Nanobody against PduH: what each mutation does to the predicted interface

The target is propanediol utilization protein PduH from Eubacteriales, and the binder is a nanobody.

Target sequence: MNASQIAMTKPTVHVLCSPDVPEKAFWQLLYGMEEEGIPCETWTKMEGDALSMAWEGAQASRLGVGVGMDGQDAVLHVSKFDFGQPLFRIPVRSAGQVRILGANAARLVKKLPLKPLEGR

Starting nanobody sequence: EVQLVESGGGQVETGGSLRLSCQASGSDFSLYNFAWFRQRPGKEREFVATIFRSGGYKTYGSSVKGRFTISRDNAKSTVYLQMNSLKPEDTAVYYCYAEYGFRGSWGQGTQVTVSS

Backbone model:
């Protein structure tokens, strides 16, 4: 396999959202990630909860990091973690915490110290 | 706004194959993630497959994984769904969906009928 085949696509953090995610939370997540300079790709998924979407996103991401959001929670997951034990789970309506979650997704990729989150 | 036109639907026997196409126009194709959804008789619209704008990431619904393949050709502004090993339960109207941010557009759908 040559290097140009490996470099044909740019890896991203995957963000999967249910349709009932508050638009403010969606943009706050992206702002947090953009502040840290890591690209993401987002998708609105009609089925699943925040945990399952974060898990799916992490498994499919070449960076091994995924975020899931539904109408209640925002979840940051890592491909190497057990399904039921995500790295962070916070209320989706906590917009400032959601921005920090986005920053932490990027910091995890960059192996930088993570910012504290208050939620569960 | 992006406009989507599906084609390639039709009748096929169990075990057969079909290839669906979704032609996009009216916007920059490369900005969009694309998906296929389907609506089986008496059921709600369900996810089939998605491909991100980067082209390297694809995900599939559990009932089609291993049988269906989504792909995109940016030069032709077209998304494809290769459907192999078709089953009667794959009978549905298949919809192309394009998304950028929280904004999405649907095609009109194309009928796929799998006979036993």
């Amino acid at each position: 396999m040559n290097a140009s085949q490996i470099a044909m696509t740019k890896p991203t953090v995957h963000v999967l959202c249910s349709p009932d995610v508050p638009e403010k939370a969606f943009w706050q997540l992206l702002y947090g990630m953009e502040e840290e300079g890591i690209p993401c790709e987002t998708w609105t998924k009609m089925e699943g909860d925040a945990l399952s979407m974060a898990w799916e996103g992490a498994q499919a991401s070449r960076l091994g990091v995924g975020v899931g959001m539904d109408g209640q929670d925002a979840v940051l997951h890592v491909s190497k973690f057990d399904f039921g034990q995500p790295l962070f789970r916070i209320p989706v309506r906590s917009a400032g915490q959601v921005r920090i979650l986005g920053a932490n997704a990027a910091r995890l990729v960059k192996k930088l110290p993570l910012k504290p989150l208050e939620g569960r | 706004e992006v406009q989507l036109v599906e084609s390639g639907g039709g009748q096929v026997e169990t075990g057969g194959s079909l290839r669906l196409s979704c032609q996009a126009s009216g916007s920059d194709f490369s900005l969009y993630n694309f998906a296929w959804f389907r609506q089986r008789p008496g059921k709600e619209r369900e996810f089939v497959a998605t491909i991100f704008r980067s082209g390297g990431y694809k995900t599939y619904g559990s009932s089609v994984k291993g049988r269906f393949t989504i792909s995109r050709d940016n030069a032709k502004s077209t998304v494809y769904l290769q459907m192999n090993s078709l089953k009667p339960e794959d009978t549905a109207v298949y919809y192309c969906y394009a998304e950028y941010g929280f904004r999405g557009s649907w095609g009109q759908g194309t009928q796929v009928t799998v006979s036993s």

Everything below about structure and binding comes from computation, not from measurement.

The first design is F52L/G101Y/F102L, with position 52 in CDR2, the other two in CDR3, and residues numbered sequentially along each chain. It is predicted to be beneficial. In the starting design, F52 packs against the target's H14, E41 and W43; L52 keeps E41 and W43 but loses H14. G101 has only a marginal contact with the target's F26, whereas Y101 packs against F26, W27 and L30. L102 covers the same V21, E23 and F26 as F102 did. The new aromatic contacts of Y101 probably help, though the three mutations aren't separated. This becomes the best design so far.

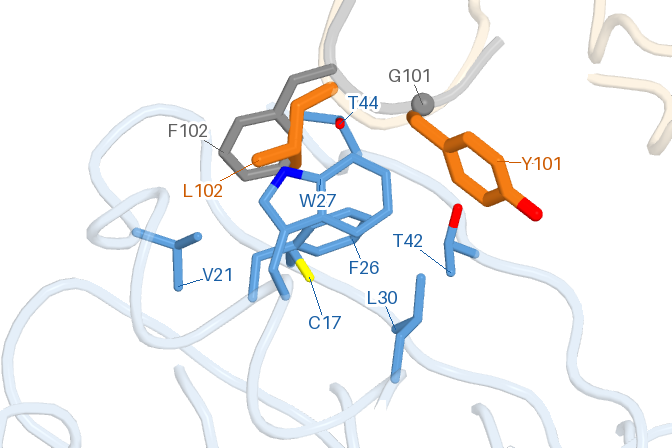
Close-up of F102L and G101Y, with the old side chains in gray, the new ones in orange and the target's residues, including V21, F26, W27 and L30, in blue. Dashes in these pictures mark polar contacts in a single prediction; the text counts only contacts that most of the models share.

Next comes N33E/Y57R/E99S, one mutation in each CDR. This design is predicted to be strongly deleterious. Before the change, the binder's N33 side chain hydrogen-bonds to the backbone of the target's T42, Y57 packs on H14, W43 and A60 and hydrogen-bonds to E56, and E99 packs on W43 and T44 and hydrogen-bonds to T44. Afterwards the model can't place the binder reliably, so there are no new contacts to read. Losing the E99 side chain's longer, charged reach to T44 may contribute, but the three mutations can't be told apart. The best design so far is unchanged.

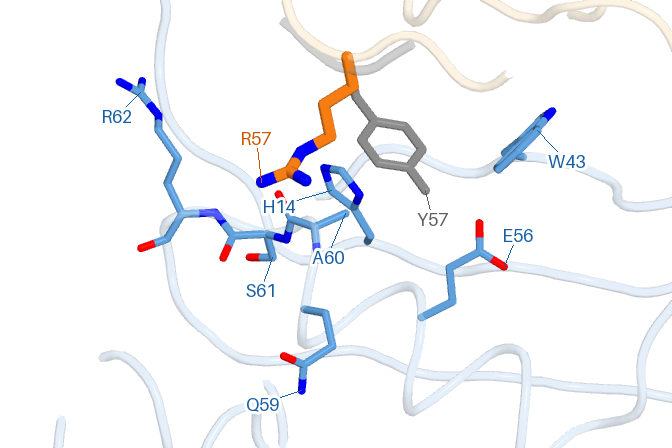
Close-up of Y57R, modelled onto the earlier design's pose, with the target's H14, W43, E56 and A60.

Y101F is a single mutation in CDR3, and it removes only a hydroxyl group. It is predicted to be strongly deleterious. Y101 packs on the target's F26, W27 and L30, and phenylalanine should be able to pack on the same greasy residues, yet the predicted pose is no longer trustworthy. The hydroxyl seems to matter, but the listed contacts don't show why. Y101 stays.

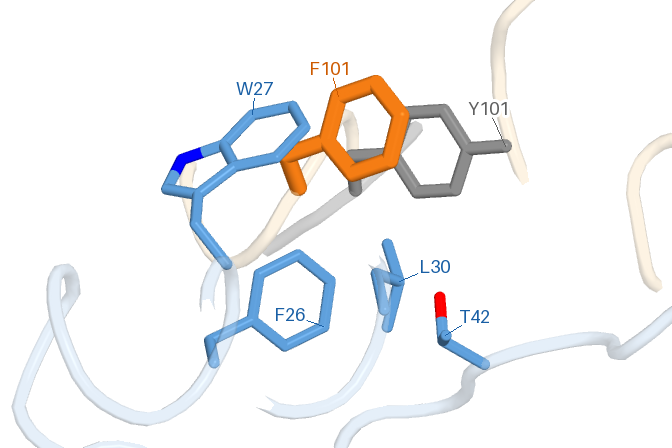
Close-up of Y101F, with the target's F26, W27, L30 and T42.

N33S replaces a CDR1 asparagine with a smaller polar residue. The prediction is beneficial. The hydrogen bond from N33 to the backbone of the target's T42 disappears, and S33 packs on W43 instead. The binder's A35 and Y97 now pack on W43 too, and the backbone of R53 hydrogen-bonds to E41, while Y57 loses its W43 contact. A plausible reading is that the smaller serine leaves more room around the bulky W43. N33S is carried forward in the new best design so far.

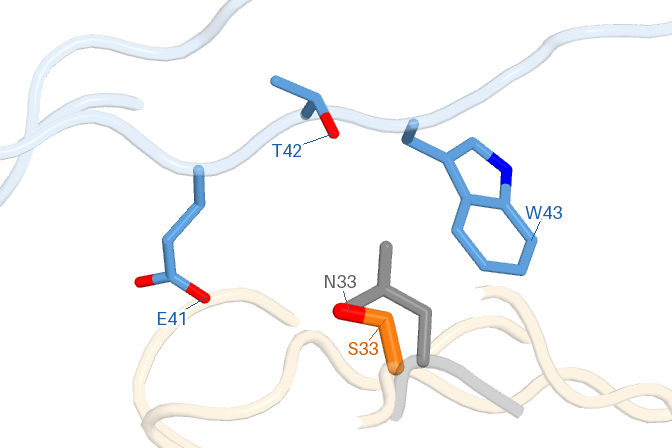
Close-up of N33S, with the target's E41, T42 and W43.

G56S/K58I/Y100R/Y101G combines two CDR2 mutations with two in CDR3. It is predicted to be strongly deleterious. S56 gains a hydrogen bond to the target's E41, while positions 58 and 100 have no steady contact before or after. The visible loss is at position 101: the tyrosine packs on F26, W27, L30 and T42, and glycine leaves only faint contact with F26 and T44. Having no side chain to fill that space probably costs more than the new hydrogen bond returns, although the mutations aren't isolated. None is kept.

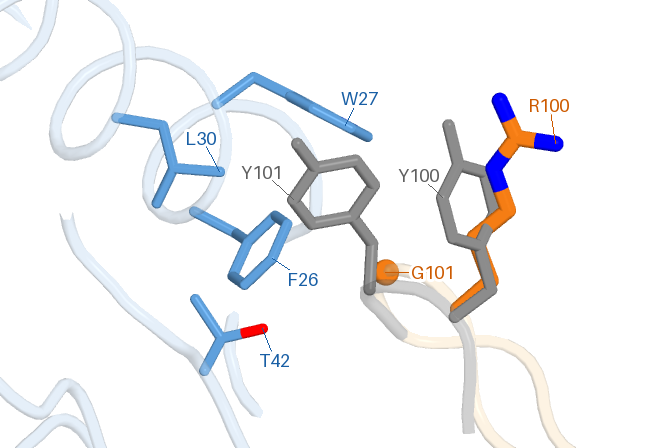
Close-up of Y101G and Y100R, with the target's F26, W27, L30 and T42.

Y97E puts an acidic residue in place of a CDR3 aromatic. This one is predicted to be strongly deleterious. Y97 packs on the target's W43; with glutamate there, no dependable pose comes out. The likely reason is that a charged, non-aromatic side chain is a poor partner for the tryptophan ring. Y97 remains in the best design so far.

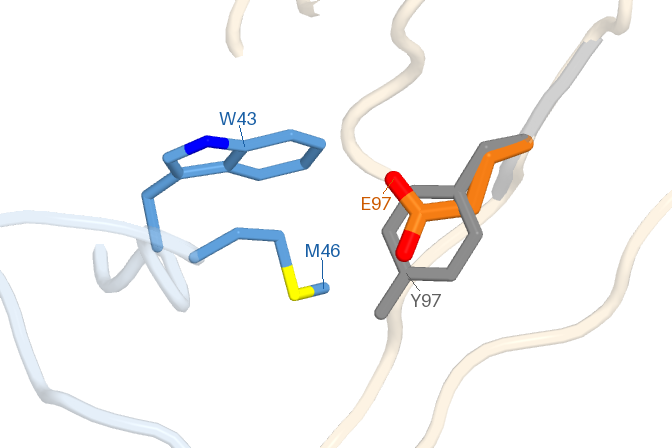
Close-up of Y97E, modelled onto the earlier design's pose, with the target's W43 and M46.

R103K, also in CDR3, swaps one positively charged residue for another. The predicted effect is neutral. R103 forms a salt bridge with the target's E23, and K103 makes no steady contact at all. That bridge therefore seems to add little to the predicted binding. With no gain to bank, the best design so far keeps R103.

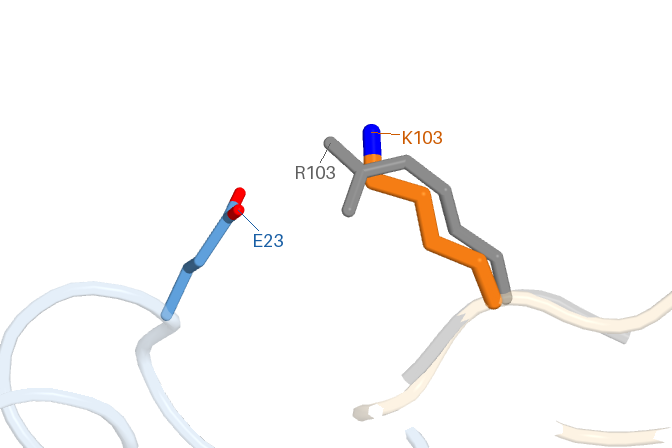
Close-up of R103K, with the target's E23.

L52F/Y97T/E99I/L102G changes one CDR2 position and three in CDR3. It is predicted to be strongly deleterious. The residues being replaced do a lot: L52 packs on the target's E41 and W43, Y97 on W43, L102 on V21, E23 and F26, and E99 both packs on and hydrogen-bonds to T44. The new side chains can't be placed with any confidence. Isoleucine can't make side-chain hydrogen bonds, which may be part of the loss, but the blame can't be divided among the four. All are dropped.

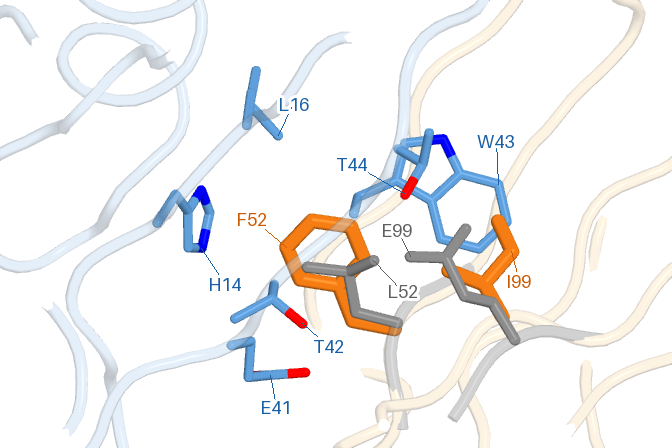
Close-up of L52F and E99I, modelled onto the earlier design's pose, with the target's H14, E41, W43 and T44.

T50R is a single CDR2 mutation from a small polar residue to a long, charged one. It is predicted to be strongly deleterious. T50 packs on the target's W43, and once arginine replaces it the model loses its grip on the pose. Arginine is probably too large, or too awkward to bury, at this spot. T50 is retained.

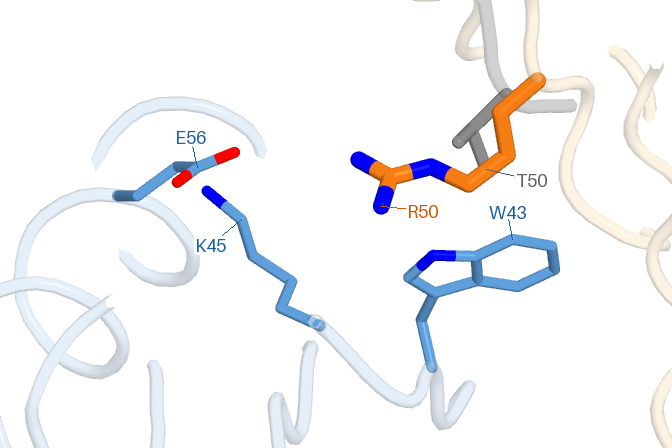
Close-up of T50R, with the target's W43, K45 and E56.

Y101A returns to the CDR3 tyrosine and cuts it back to a methyl group. The prediction is again strongly deleterious. Y101 packs on the target's F26, W27, L30 and T42, and the alanine version has no reliable pose. Alanine is likely too small to replace that broad contact. The best design so far stands.

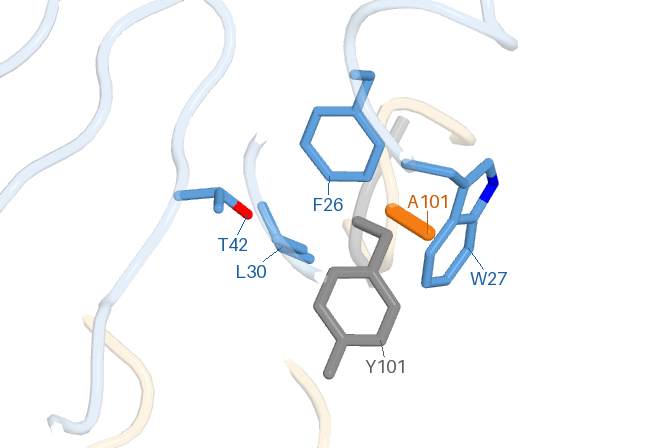
Close-up of Y101A, with the target's F26, W27, L30 and T42.

F34L/T50D/Y97H/Y101F spans all three CDRs. It is predicted to be strongly deleterious. F34 only grazes the target's W43, but T50 and Y97 both pack on that tryptophan, and Y101 covers F26, W27, L30 and T42. No replacement contact can be read with confidence. Y101F is strongly deleterious on its own in an earlier background, so it may well be enough here, which leaves the other three unjudged. Nothing is carried forward.

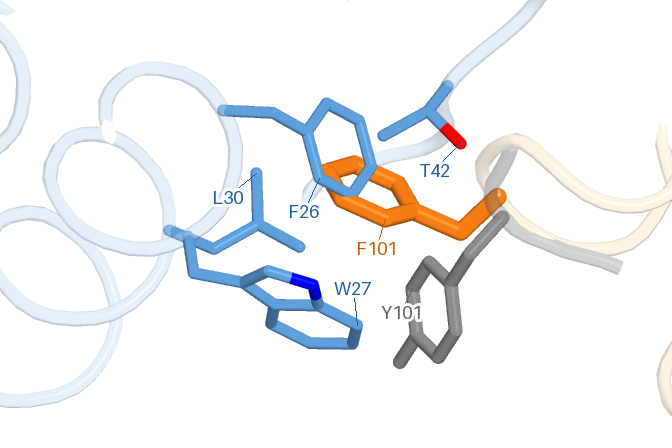
Close-up of Y101F, modelled onto the earlier design's pose, with the target's F26, W27, L30 and T42.

L52V is a modest trim in CDR2, from one hydrophobic residue to a shorter one. Even so, it is predicted to be strongly deleterious. L52 packs on the target's E41 and W43, and the valine design has no clear pose. Valine may simply not reach far enough to keep that contact. L52 stays.

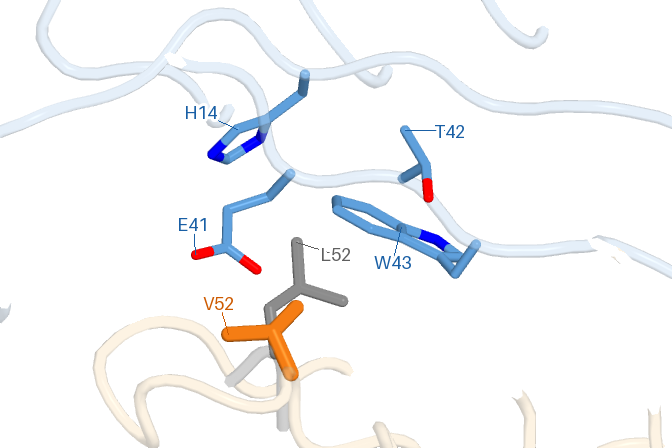
Close-up of L52V, with the target's H14, E41, T42 and W43.

A35W/S54L/E99Q/Y101V changes CDR1, CDR2 and two CDR3 positions. The design is predicted to be strongly deleterious. A35 packs on the target's W43, S54 hydrogen-bonds to E41 through both backbone and side chain, E99 engages W43 and T44, and Y101 covers F26, W27, L30 and T42. None of the replacements settles into a credible position. Leucine can't keep the side-chain hydrogen bond of S54, and valine lacks the ring of Y101, so either could contribute. The best design so far is unchanged.

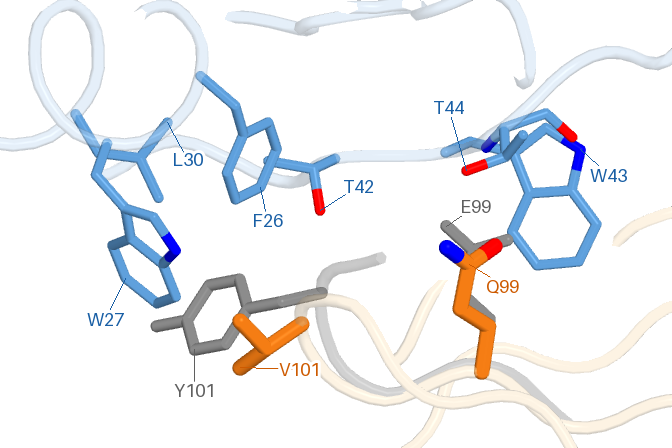
Close-up of E99Q and Y101V, modelled onto the earlier design's pose, with the target's F26, W27, W43 and T44.

L31I/R53A/G56S/K58I has one CDR1 mutation and three in CDR2. It is predicted to be strongly beneficial. A53 loses the packing of R53 on the target's E41 but keeps the backbone hydrogen bond to it. S56 gains a hydrogen bond to H14, and the framework residue R72 picks up a backbone-to-backbone hydrogen bond with M1. L102 gives up its contact with E23, and positions 31 and 58 touch nothing steadily. The new polar contact of S56 may help, but the gain belongs to the group. All four mutations enter the new best design so far.

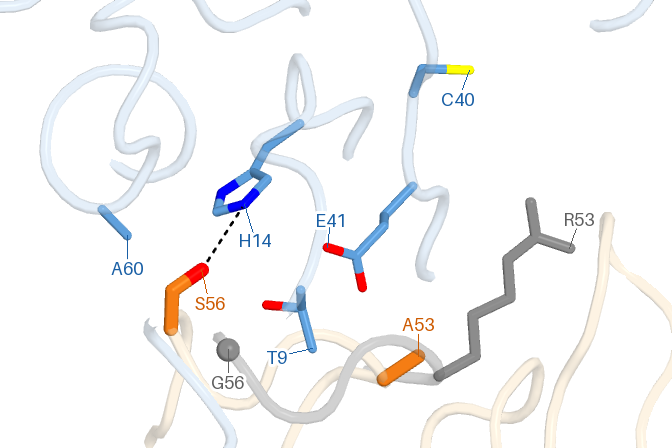
Close-up of R53A and G56S, with the target's T9, H14, E41 and A60.

F34M swaps a CDR1 aromatic for a flexible hydrophobic residue. It is predicted to be beneficial. F34 has only a slight contact with the target's W43, and M34 has no steady one, so direct contacts don't explain the improvement. M34 is carried forward.

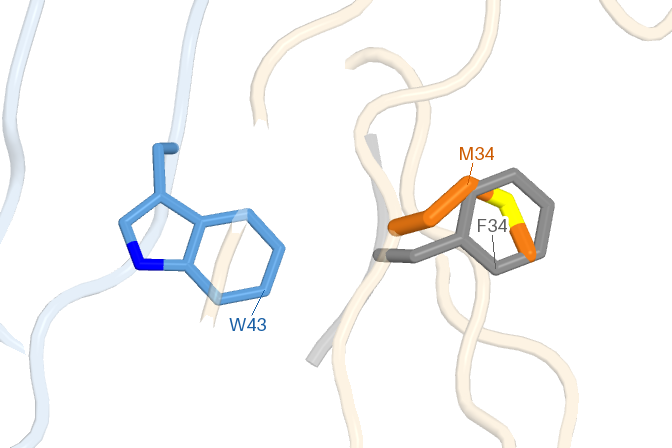
Close-up of F34M, with the target's W43.

L52Y/S54T/Y57F makes three CDR2 changes that look conservative on paper. It is predicted to be strongly deleterious. In the current best, L52 packs on the target's H14, E41 and W43; S54 hydrogen-bonds to E41 and, through its backbone, to T9; and Y57 packs on L16, E56 and A60 and hydrogen-bonds to E56. The modelled pose is too uncertain to compare. Phenylalanine has no hydroxyl to keep the bond to E56, which may hurt, but the three effects are tangled together. The best design so far keeps all three original residues.

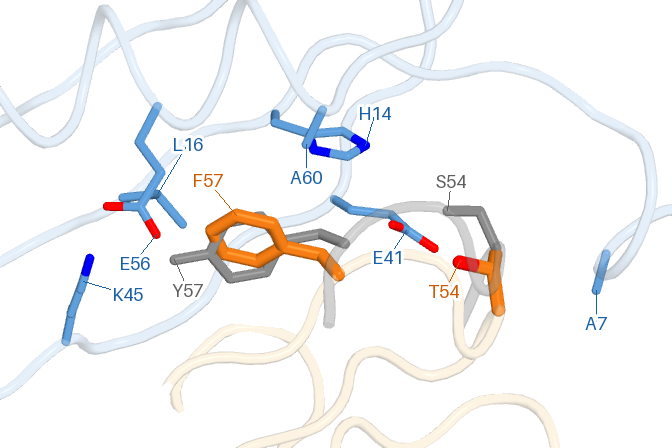
Close-up of Y57F and S54T, with the target's H14, L16, E41, E56 and A60.

S33R/T50F/S54Y/S56D replaces four small residues, one in CDR1 and three in CDR2. The prediction is strongly deleterious. S33 and T50 pack on the target's W43, S54 hydrogen-bonds to T9 and E41, and S56 hydrogen-bonds to H14. With the new side chains, the model finds no pose it can stand behind. Three of the four are much bulkier, so crowding is a reasonable suspicion, though no single mutation can be singled out. None is kept.

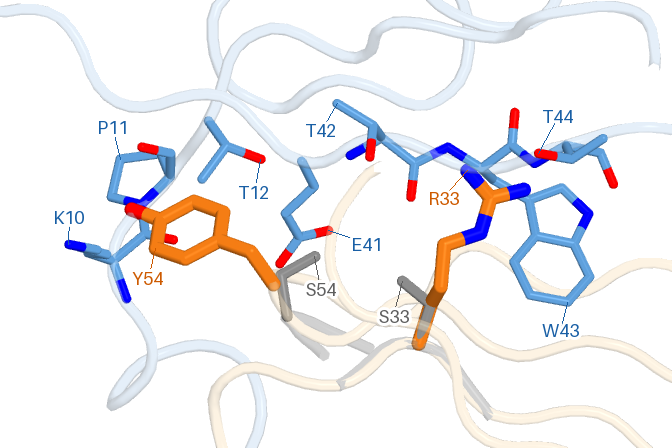
Close-up of S54Y and S33R, modelled onto the earlier design's pose, with the target's T12, E41, T42 and W43.

The overall best is therefore the F34M design, which carries L31I/N33S/F34M/F52L/R53A/G56S/K58I/G101Y/F102L relative to the start. Its predicted binding is far better than the starting design's, and its interface is modelled with confidence.

Final nanobody sequence: EVQLVESGGGQVETGGSLRLSCQASGSDFSIYSMAWFRQRPGKEREFVATILASGSYITYGSSVKGRFTISRDNAKSTVYLQMNSLKPEDTAVYYCYAEYYLRGSWGQGTQVTVSS

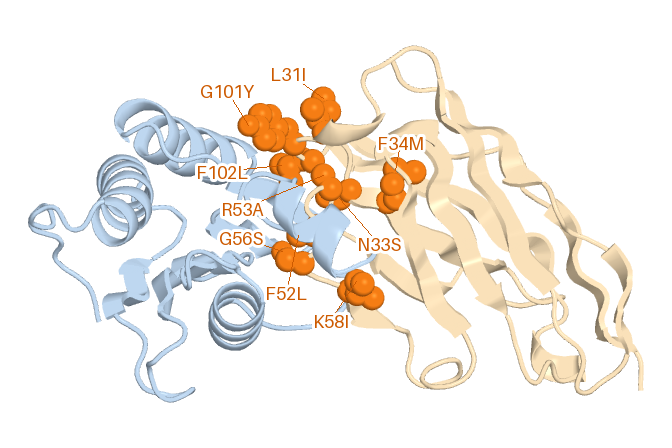
The whole final complex, with the target in pale blue, the binder in pale orange and the side chains that differ from the start as orange spheres.

So what does this target seem to want? The predictions favor a binder built around two features of PduH. The first is W43, which is surrounded by the binder's S33, A35, T50, L52, Y97 and E99. Small residues are favored at 33 and 50: N33S helps by itself, and T50R hurts by itself. Position 52 favors leucine, since valine alone is strongly deleterious, while the return to an aromatic there was only tried alongside other changes. Position 97 favors tyrosine, and a negative charge there is best avoided.

The second is the greasy patch of F26, W27 and L30, where Y101 is the key residue. Phenylalanine and alanine each cost a great deal on their own, so both the ring and its hydroxyl look worth keeping. L102 sits alongside on V21 and F26, and a hydrophobic residue suits it.

Around these, polar contacts appear to support the pose: E99 to T44, S54 to T9 and E41, S56 to H14, and Y57 to E56. Keeping them is the cautious choice, but changes at 54, 57 and 99 were only tested in groups, so their individual weight is uncertain. The salt bridge from R103 to E23 looks dispensable. M34 is favored for reasons the contacts don't reveal, a reminder that a residue can matter to the prediction without touching the target.